# Designing against a tryptophan-centred groove on a PadR regulator

A tryptophan stands out in this site: a broad aromatic ring on a target helix, with greasy, polar and positively charged neighbours. The target is a DNA-binding PadR family transcriptional regulator from Sphingobacteriaceae. The binder is a 69-residue minibinder that meets it with two helices. Every effect on binding described here comes from a structure prediction model, not from a laboratory test.

Target sequence: MIAISKDLIAASSIPIILSTLIQGESYGYEIIKKIKEVTNERLLYSDGTLYPVLRKLEDKELIISEWRIADNDKRRRYYQITAKGLEYLKAERLSWQFMNELLNTLWTPLSHT

Starting binder, the first baseline: SKEEAREIIERLLIHVLSGMVFLKSLYAKVASSPKGVSKEFEDWYRKTRGQMESNAEILESMLKEIDAQ

Predicted starting complex, target first:
């Protein structure tokens, strides 16, 4: 598999992890699984990579968290995006859309020549 | 250089993958709402998802070529 730089993954993680919470609240294992599935295993997060970013997001008030009792009496920490987190993603959406259109343009002119 | 080209392609790939996570999550949010998804939104989603996947595949192929050299 293609190995993406660990430093580049870390630098890009805020919008990626925030995006997983748009649909609703989630917990660490589920966030990792969702990213793996959506990217066809191109992005694989570990606990060591995920939880420092979640702490940073919470410190910036882009998410909040709450402990809940899961099945079998084990506690699980659920994360939820805030309004501030959604505003952060609005700017990222425009950048992402621009890049996708730019790449499509680059491929298309090459096919005509 | 090979290293500079690789980093540029890596950054582009991560950006495309970030957009894919956002797009899927947005679609899931809209689909679960009482109004559901309109035909226009569904068509837009499928087209945009296809473009992102194609771009990711092209960028991944470029990385494989660089790494094989």
């Amino acid at each position: 598999m293609i190995a993406i730089s660990k430093d580049l993954i870390a630098a890009s993680s805020i919008p990626i992890i925030l995006s997983t919470l748009i649909q609703g609240e989630s917990y660490g294992y589920e966030i990792i699984k969702k990213i793996k599935e959506v990217t066809n295993e191109r992005l694989l997060y570990s606990d060591g990579t995920l939880y420092p970013v979640l702490r940073k997001l919470e410190d910036k008030e882009l998410i909040i968290s709450e402990w809940r009792i899961a099945d079998n009496d084990k506690r699980r920490r659920y994360y939820q995006i805030t309004a501030k987190g959604l505003e952060y993603l609005k700017a990222e959406r425009l950048s992402w859309q621009f890049m996708n259109e730019l790449l499509n343009t680059l491929w298309t002119p090459l096919s005509h020549t | 250089s090979k290293e500079e080209a690789r980093e540029i392609i890596e950054r582009l790939l991560i950006h495309v993958l970030s957009g894919m996570v956002f797009l899927k999550s947005l679609y899931a949010k809209v689909a679960s709402s009482p109004k559901g998804v309109s035909k226009e939104f569904e068509d837009w989603y499928r087209k945009t998802r296809g473009q992102m996947e194609s771009n990711a595949e092209i960028l991944e192929s470029m990385l494989k070529e660089i790494d094989a050299q």

The tryptophan is target Trp96. In each step, mutations are made to the current baseline, which changes only when a variant is predicted to be better.

## p.Phe22Leu + p.Leu26Met + p.Glu53Met + p.Glu57Asp

Problem: On binder helix 1, Phe22 packs against target Ser19, Ile22 and Arg93, and Leu26 grazes Ile22. On helix 2, Glu53 forms a salt bridge with target Arg42, which Glu57 only brushes. Can smaller or greasier side chains serve here?

Solution: The set is predicted to destabilize the complex, so the baseline stays. Leu22 loses Ile22, and Met53 loses Arg42, though Asp57 picks up that salt bridge. Binder His15 also lets go of Ser95. Leucine, smaller and not aromatic, probably fills the space at 22 less well.

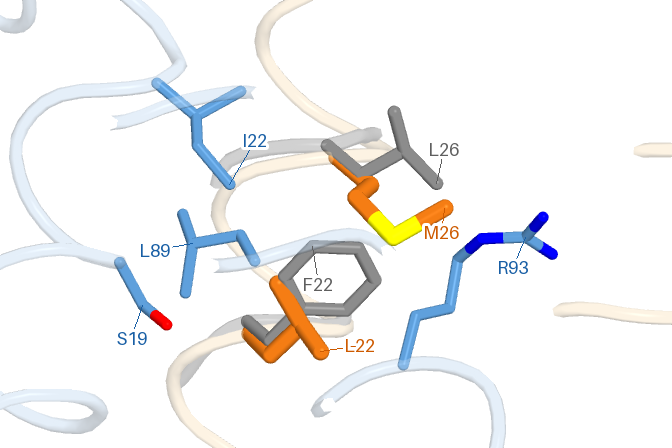
p.Phe22Leu and p.Leu26Met near target Ser19, Ile22, Leu89 and Arg93, with the old side chains gray, the new ones orange and the target's residues blue. Throughout, dashed lines are the polar contacts of just the one model drawn; the text goes by what most predictions agree on, which may be fewer bonds.

## p.Met20Tyr + p.Lys29Tyr

Problem: Both residues are on helix 1. Met20 lightly touches target Val38, while Lys29 lies against Ile22 and Gln23. What do two tyrosines do?

Solution: This pair is expected to hurt, and the baseline is kept. Tyr29 holds the same contacts as Lys29, and Tyr20 now packs on Val38. Nearby, however, Leu17 loses Thr39 and Val21 loses Val38. Perhaps the bulk of Tyr20 crowds its neighbours.

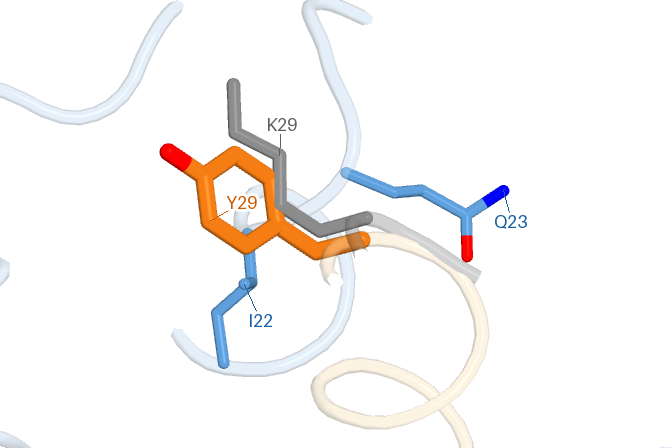
p.Lys29Tyr beside target Ile22 and Gln23.

## p.Glu10Lys + p.Ile58Glu

Problem: Glu10, on helix 1, hydrogen-bonds to the backbone of target Ser5 and packs on Leu8. Ile58, on helix 2, packs on Trp107. Does swapping the charge at one and adding a charge at the other pay off?

Solution: No; the model expects weaker binding, and the baseline remains. Lys10 keeps only light contact with Ala3 and Leu8, whereas Glu58 still lies on Trp107. A likely factor is that a charged group suits that greasy ring less than isoleucine does.

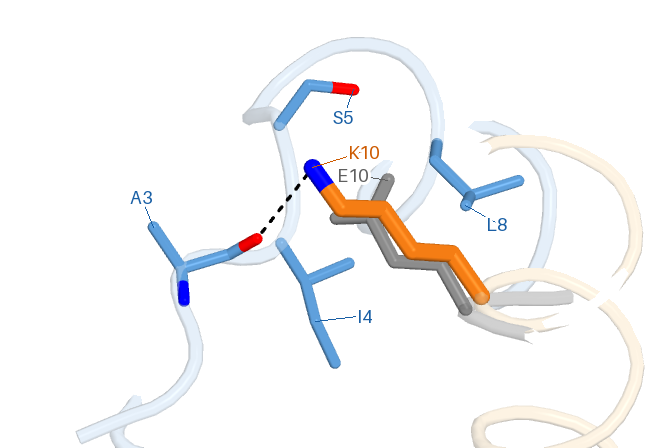
p.Glu10Lys near target Ala3, Ile4, Ser5 and Leu8.

## p.Glu10Lys + p.Leu17Phe + p.Ala56Asp + p.Glu60Leu

Problem: Glu10 has the contacts just described. Leu17, on helix 1, packs on target Thr39, Arg42 and Leu43. On helix 2, Ala56 grazes Arg42 and Glu60 bridges to it while covering Ile2. Can the acid move from 60 to 56?

Solution: The combination is predicted to destabilize the complex strongly, and none of it is carried forward. Asp56 does form a salt bridge with Arg42, Phe17 adds Ile2, and Lys10 bonds to the backbone of Ala3. Yet His15 loses its hydrogen bonds to Ser95. The contacts alone don't explain so large a drop.

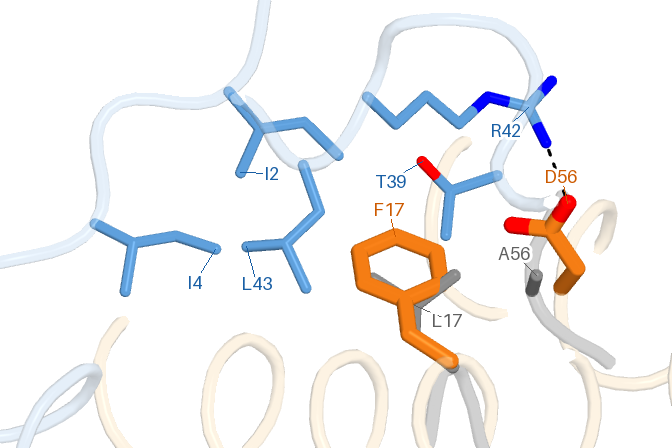
p.Leu17Phe and p.Ala56Asp near target Ile2, Ile4, Thr39, Arg42 and Leu43.

## p.Glu10Ala + p.Lys29Tyr + p.Asn55His + p.Lys64Arg

Problem: Asn55, on helix 2, hydrogen-bonds to target Asn100 and Asn104 and packs on Leu103. Lys64, further along, covers Ile2. Glu10 and Lys29 are as before. Is a ring at 55 worth the other changes?

Solution: Binding is predicted to be about unchanged, so the baseline stands. His55 keeps both hydrogen bonds and packs more widely, reaching Trp107. Ala10 loses the bond to Ser5, and Arg64 loses Ile2. Gains at 55 may offset losses elsewhere.

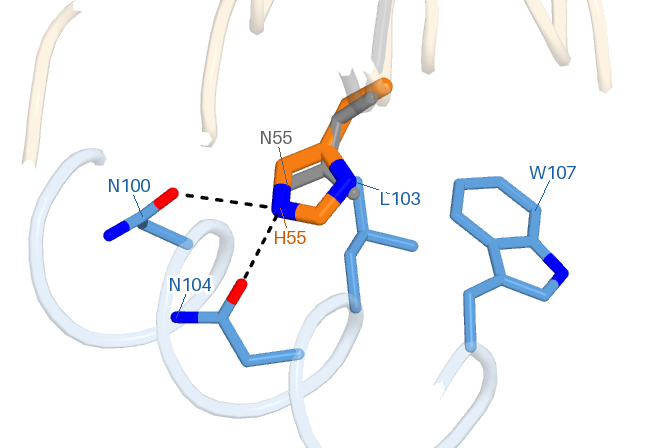
p.Asn55His near target Asn100, Leu103, Asn104 and Trp107.

## p.Arg6Phe + p.Arg11Glu + p.Leu12Phe + p.Glu53Arg

Problem: On helix 1, Arg6 grazes target Ile2 and Ala3, Arg11 packs on Leu8, and Leu12 packs on Met99. Glu53 bridges to Arg42. How much change can the interface absorb at once?

Solution: Not this much: the set is expected to hurt badly, and the baseline is retained. The model settles on no trustworthy placement, so new contacts can't be read. Arg53 would set positive charge near positive Arg42, a plausible part of the trouble.

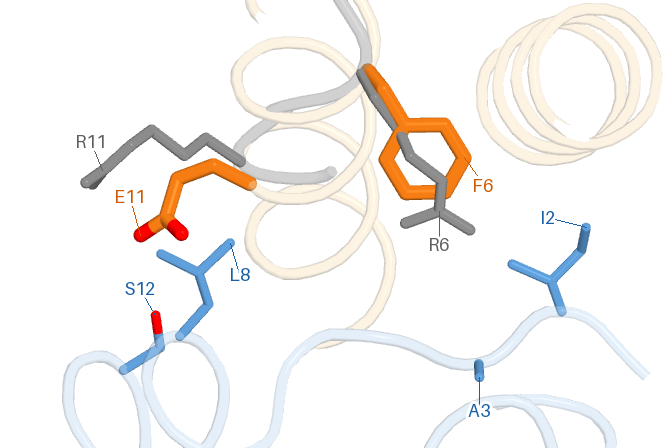
p.Arg6Phe and p.Arg11Glu near target Ile2, Ala3, Leu8 and Ser12, with the variant laid onto the earlier design's pose.

## p.Phe22Tyr + p.Leu26Glu

Problem: Phe22 packs on target Ser19, Ile22 and Arg93, and Leu26 only grazes Ile22. What if 22 keeps its ring but gains a hydroxyl, while 26 becomes acidic?

Solution: The pair is predicted to stabilize the complex, and both mutations enter the baseline. Tyr22 keeps every earlier contact and adds Trp96; Glu26 still just grazes Ile22. The added contact between aromatic rings is a reasonable explanation, though the two mutations are not tested apart.

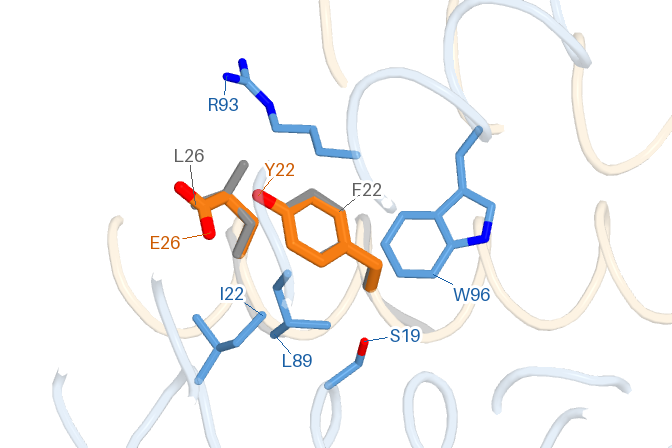
p.Phe22Tyr and p.Leu26Glu near target Ser19, Ile22, Leu89, Arg93 and Trp96.

## p.Leu17Phe + p.Thr48Arg + p.Met52Phe + p.Glu60Arg

Problem: Leu17 packs on target Thr39, Arg42 and Leu43. On helix 2, Thr48 and Met52 barely meet Asn100, and Glu60 bridges to Arg42. Do larger side chains gain ground?

Solution: They gain contacts, yet the complex is predicted to be far less stable, and the baseline holds. Phe17 adds Ile2, and Phe52 packs on Trp96 and Asn100. Meanwhile, binder Ser18 loses its hydrogen bond to Trp96, and Arg60 loses the salt bridge. These shifts don't fully account for the size of the fall.

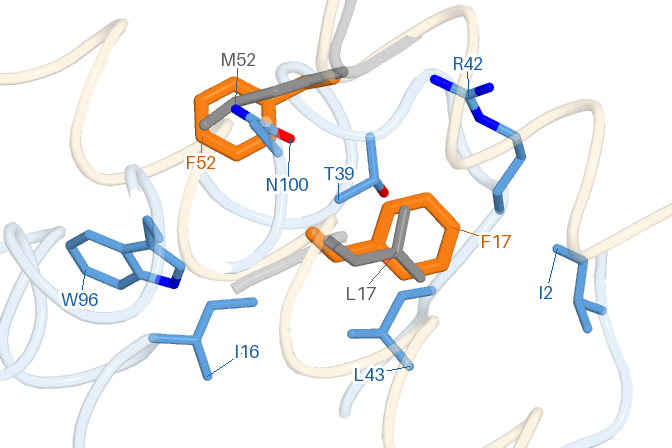
p.Leu17Phe and p.Met52Phe near target Ile2, Ile16, Thr39, Arg42, Leu43, Trp96 and Asn100.

## p.Lys29Tyr + p.Trp44Ala + p.Gly50Ala + p.Gln51Ser

Problem: On helix 2, Trp44 and Gly50 have no lasting contact with the target, while Gln51 hydrogen-bonds to Asn100 and packs on Asn104. Lys29 lies on Ile22 and Gln23. Does any of this matter?

Solution: Little overall, by the model's estimate: no real change is expected, and the baseline stays. Tyr29 repeats the contacts of Lys29, and Ser51 bonds to both asparagines. Ser51 is still polar, which probably suits them.

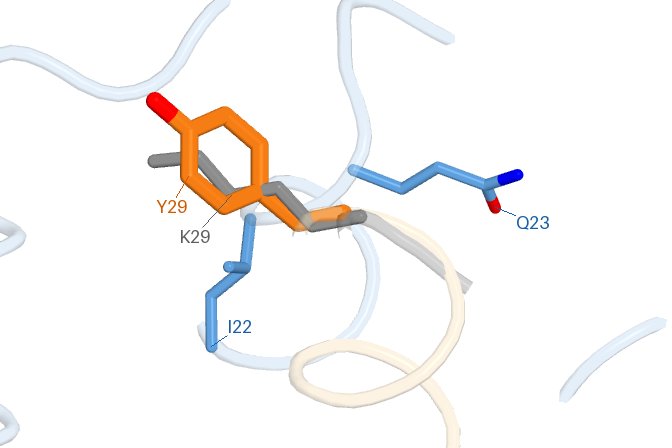
p.Lys29Tyr beside target Ile22 and Gln23.

## p.Ser18Asp + p.Glu60Ser

Problem: Ser18, midway along helix 1, packs on target Ile16 and Trp96 and hydrogen-bonds to Trp96. Glu60 bridges to Arg42 and covers Ile2. Can 18 take a charge while 60 gives one up?

Solution: This step is expected to hurt greatly, and the baseline is unchanged. Asp18 still packs on Trp96 but loses the hydrogen bond and Ile16; Ser60 keeps only Ile2. A charge beside greasy Ile16 is a likely cost, but the lost salt bridge may matter too.

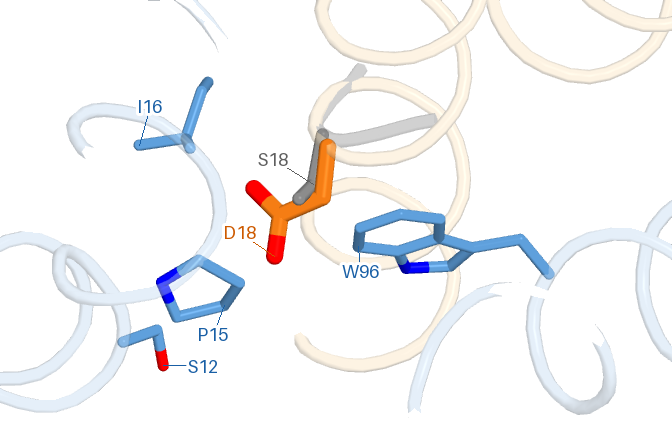
p.Ser18Asp near target Ser12, Pro15, Ile16 and Trp96.

## p.Leu12Asp + p.Ser18Leu + p.Lys29Phe + p.Glu57Phe

Problem: Leu12 packs on target Met99, Ser18 has the Trp96 contacts just described, Lys29 covers Ile22 and Gln23, and Glu57 grazes Arg42. Would a greasy 18 do better than a charged one?

Solution: As a set, these mutations are predicted to destabilize the complex, and the baseline remains. Leu18 packs on Pro15, Ile16 and Trp96 without the hydrogen bond, but Asp12 loses Met99 and Phe29 retains only a light touch on Gln23. An acid probably suits the greasy surroundings of Met99 poorly. Position 18 can't be judged alone.

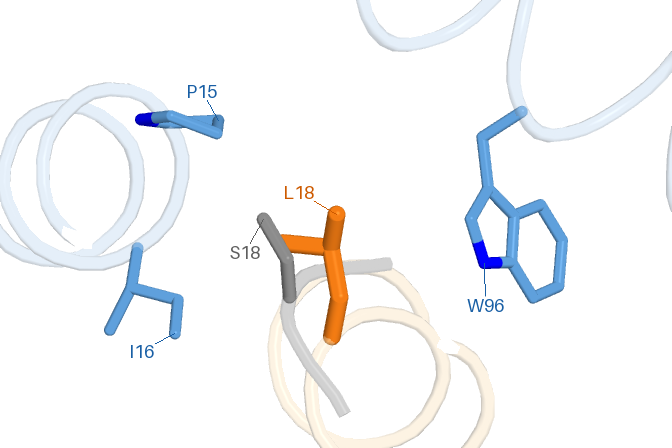
p.Ser18Leu near target Pro15, Ile16 and Trp96.

## p.Ser25Gly + p.Asp67Glu

Problem: Ser25, on helix 1, hydrogen-bonds to the backbone of target Ser19 and packs on Ile22. Asp67, near the end of helix 2, grazes Ile2. Is the serine's bond essential?

Solution: Apparently not here, since the complex is predicted to be about as stable as before. The baseline doesn't move. Gly25, with no side chain to bond, only skims Ser19, Ile22 and Gln23, while Glu67 behaves like Asp67. That hydrogen bond may be worth little.

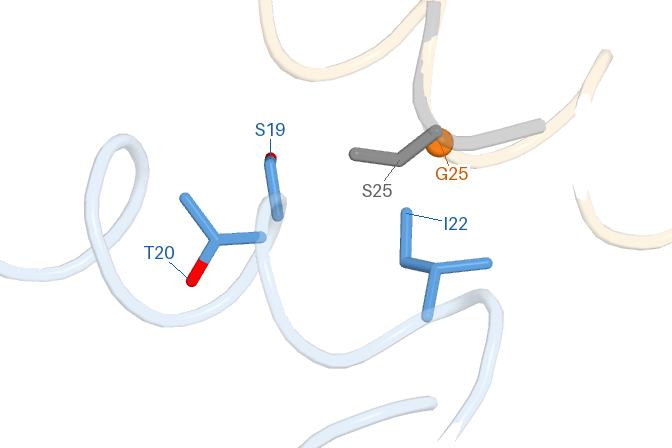
p.Ser25Gly near target Ser19, Thr20 and Ile22.

## p.Ser25Gly + p.Ala28Asp + p.Asn55His + p.Ile58Val

Problem: Ser25 is as above, and Ala28, one turn on, packs on target Gln23. On helix 2, Asn55 hydrogen-bonds to Asn100 and Trp107 and packs on Leu103, and Ile58 packs on Trp107. Do these four work together?

Solution: They are expected to help, and all four join the baseline. His55 hydrogen-bonds to Asn100, Asn104 and Trp107 and packs on Asn100, Leu103 and Asn104. Asp28 and Val58 keep their predecessors' contacts. Histidine's polar ring may suit this mixed patch, but the gain belongs to the group.

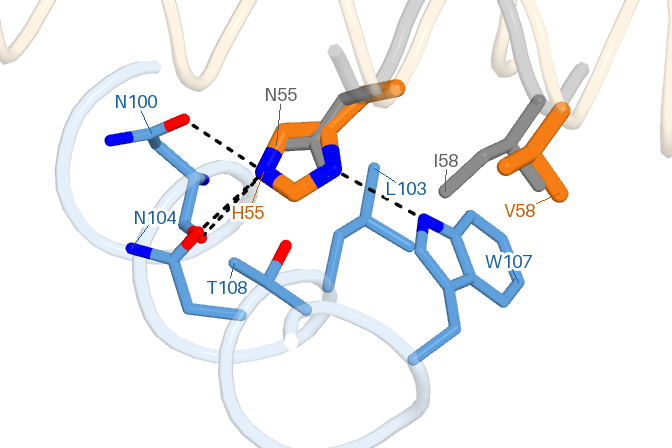
p.Asn55His and p.Ile58Val near target Asn100, Leu103, Asn104, Trp107 and Thr108.

## p.Glu10Leu + p.Glu26Arg

Problem: Glu10 bonds to the backbone of target Ser5 and packs on Leu8; Glu26 now packs on Ile22. Are these acids needed?

Solution: The swap is predicted to be roughly neutral, so the baseline is kept. Leu10 gives up the hydrogen bond but still covers Leu8, and Arg26 still covers Ile22. Greasy contact with Leu8 may make up for the lost bond.

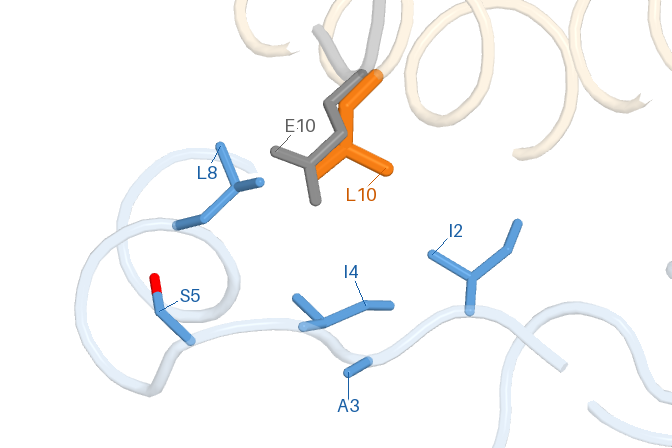
p.Glu10Leu near target Ile2, Ala3, Ile4, Ser5 and Leu8.

## p.Glu7Asp + p.Leu13Phe + p.Glu60Arg + p.Lys64Arg

Problem: On helix 1, Glu7 grazes target Leu8 and Leu13 packs on Ile4. On helix 2, Glu60 bridges to Arg42 and Lys64 covers Ile2. Can 60 reverse its charge in this setting?

Solution: It seems so, with no clear change expected for the set; the baseline stays. Arg60 sits near like-charged Arg42, but binder Glu57 now forms a salt bridge there, which may compensate. Phe13 keeps Ile4 and adds Arg42, and Arg64 keeps Ile2.

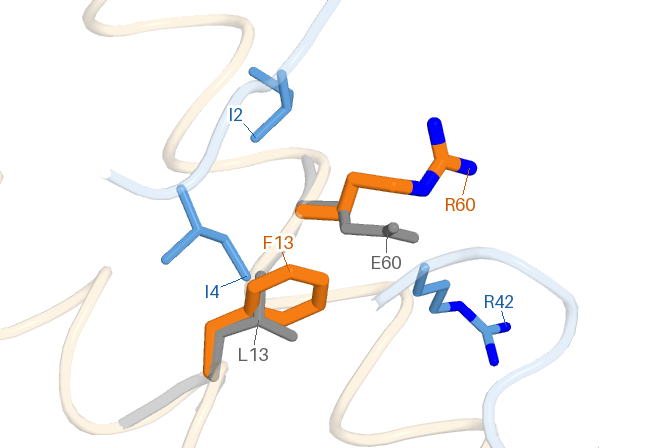
p.Glu60Arg and p.Leu13Phe near target Ile2, Ile4 and Arg42.

## p.Ser18Ala + p.Val21Arg + p.Arg49Tyr + p.Asp67Ser

Problem: Ser18 packs on target Ile16 and Trp96 and hydrogen-bonds to the latter. Val21 packs on Ser19, Arg49 bonds to the backbone of Val38, and Asp67 grazes Ile2. Can all four change?

Solution: The model expects a severe loss, and the baseline is untouched. It gives no reliable placement, so contacts can't assign the blame. Ala18 cannot make the serine's side-chain hydrogen bond, which may contribute.

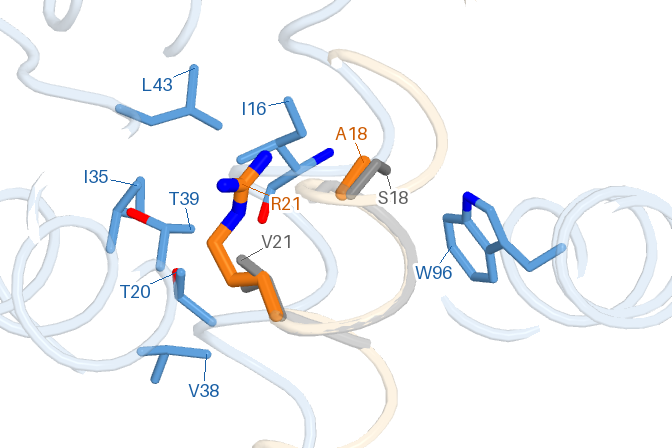
p.Ser18Ala and p.Val21Arg near target Ile16, Thr20, Ile35, Val38, Thr39, Leu43 and Trp96, with the variant laid onto the earlier design's pose.

## p.Lys24Tyr + p.Gly25Ala + p.Glu57Asn + p.Leu59Arg

Problem: On helix 1, Lys24 packs on target Val38 and Gly25 skims Ser19, Ile22 and Gln23. On helix 2, Glu57 grazes Arg42 and Leu59 packs on Trp107. Is there room for more contact?

Solution: Some contacts do grow, but the complex is predicted to be much less stable, and the baseline stands. Tyr24 keeps Val38, Ala25 packs on Ile22, and Asn57 bonds to Arg42. Arg59, however, only skims Trp107, where a charge probably fits less well than leucine.

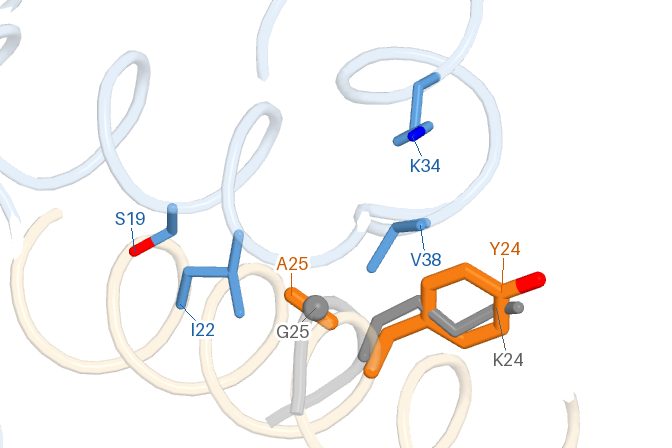
p.Gly25Ala and p.Lys24Tyr near target Ser19, Ile22, Lys34 and Val38.

## The design that stands

The best design overall is the baseline set by p.Ser25Gly + p.Ala28Asp + p.Asn55His + p.Ile58Val, on top of p.Phe22Tyr + p.Leu26Glu. It is predicted to bind better than the start.

Final binder: SKEEAREIIERLLIHVLSGMVYLKGEYDKVASSPKGVSKEFEDWYRKTRGQMESHAEVLESMLKEIDAQ

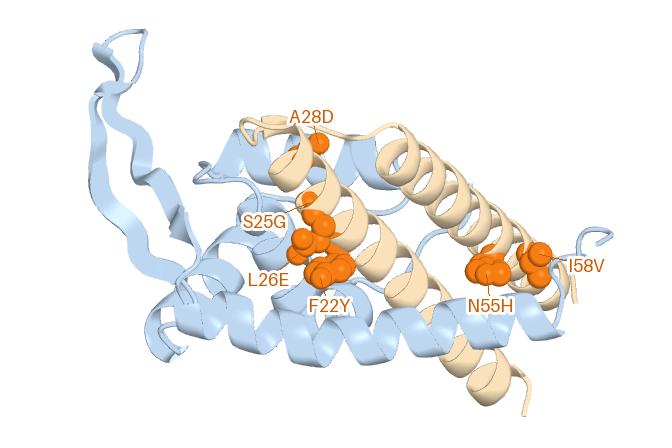
The whole final complex, with the target pale blue, the binder pale orange and the side chains that differ from the start shown as orange spheres.

## What this target wants from a binder

The predictions favor an aromatic side chain at binder 22, with tyrosine reaching target Trp96 as well as Ile22 and Arg93. At 18, they favor keeping the small, polar serine: aspartate, leucine and alanine all appear in weaker sets, though never alone. Leucine at 12, against Met99, also looks worth keeping.

On helix 2, a polar side chain at 55 suits Asn100 and Asn104, and histidine is a promising choice. Positions 58 and 59 face Trp107 and seem to want greasy side chains; the sets that put a charge at either one are predicted to be weaker. Acids at 53 and 60 pair with Arg42, but 60 tolerates arginine in one set, so that bridge isn't strictly required.

Some positions are forgiving. Alanine and leucine at 10 are tolerated, while lysine appears only in weaker sets. Tyrosine at 29 is neutral in two sets out of three, and glycine at 25 costs little. Phenylalanine at 17 is best avoided, since both sets that carry it fall sharply, though its own share is unknown. More contact does not, by itself, mean stronger predicted binding.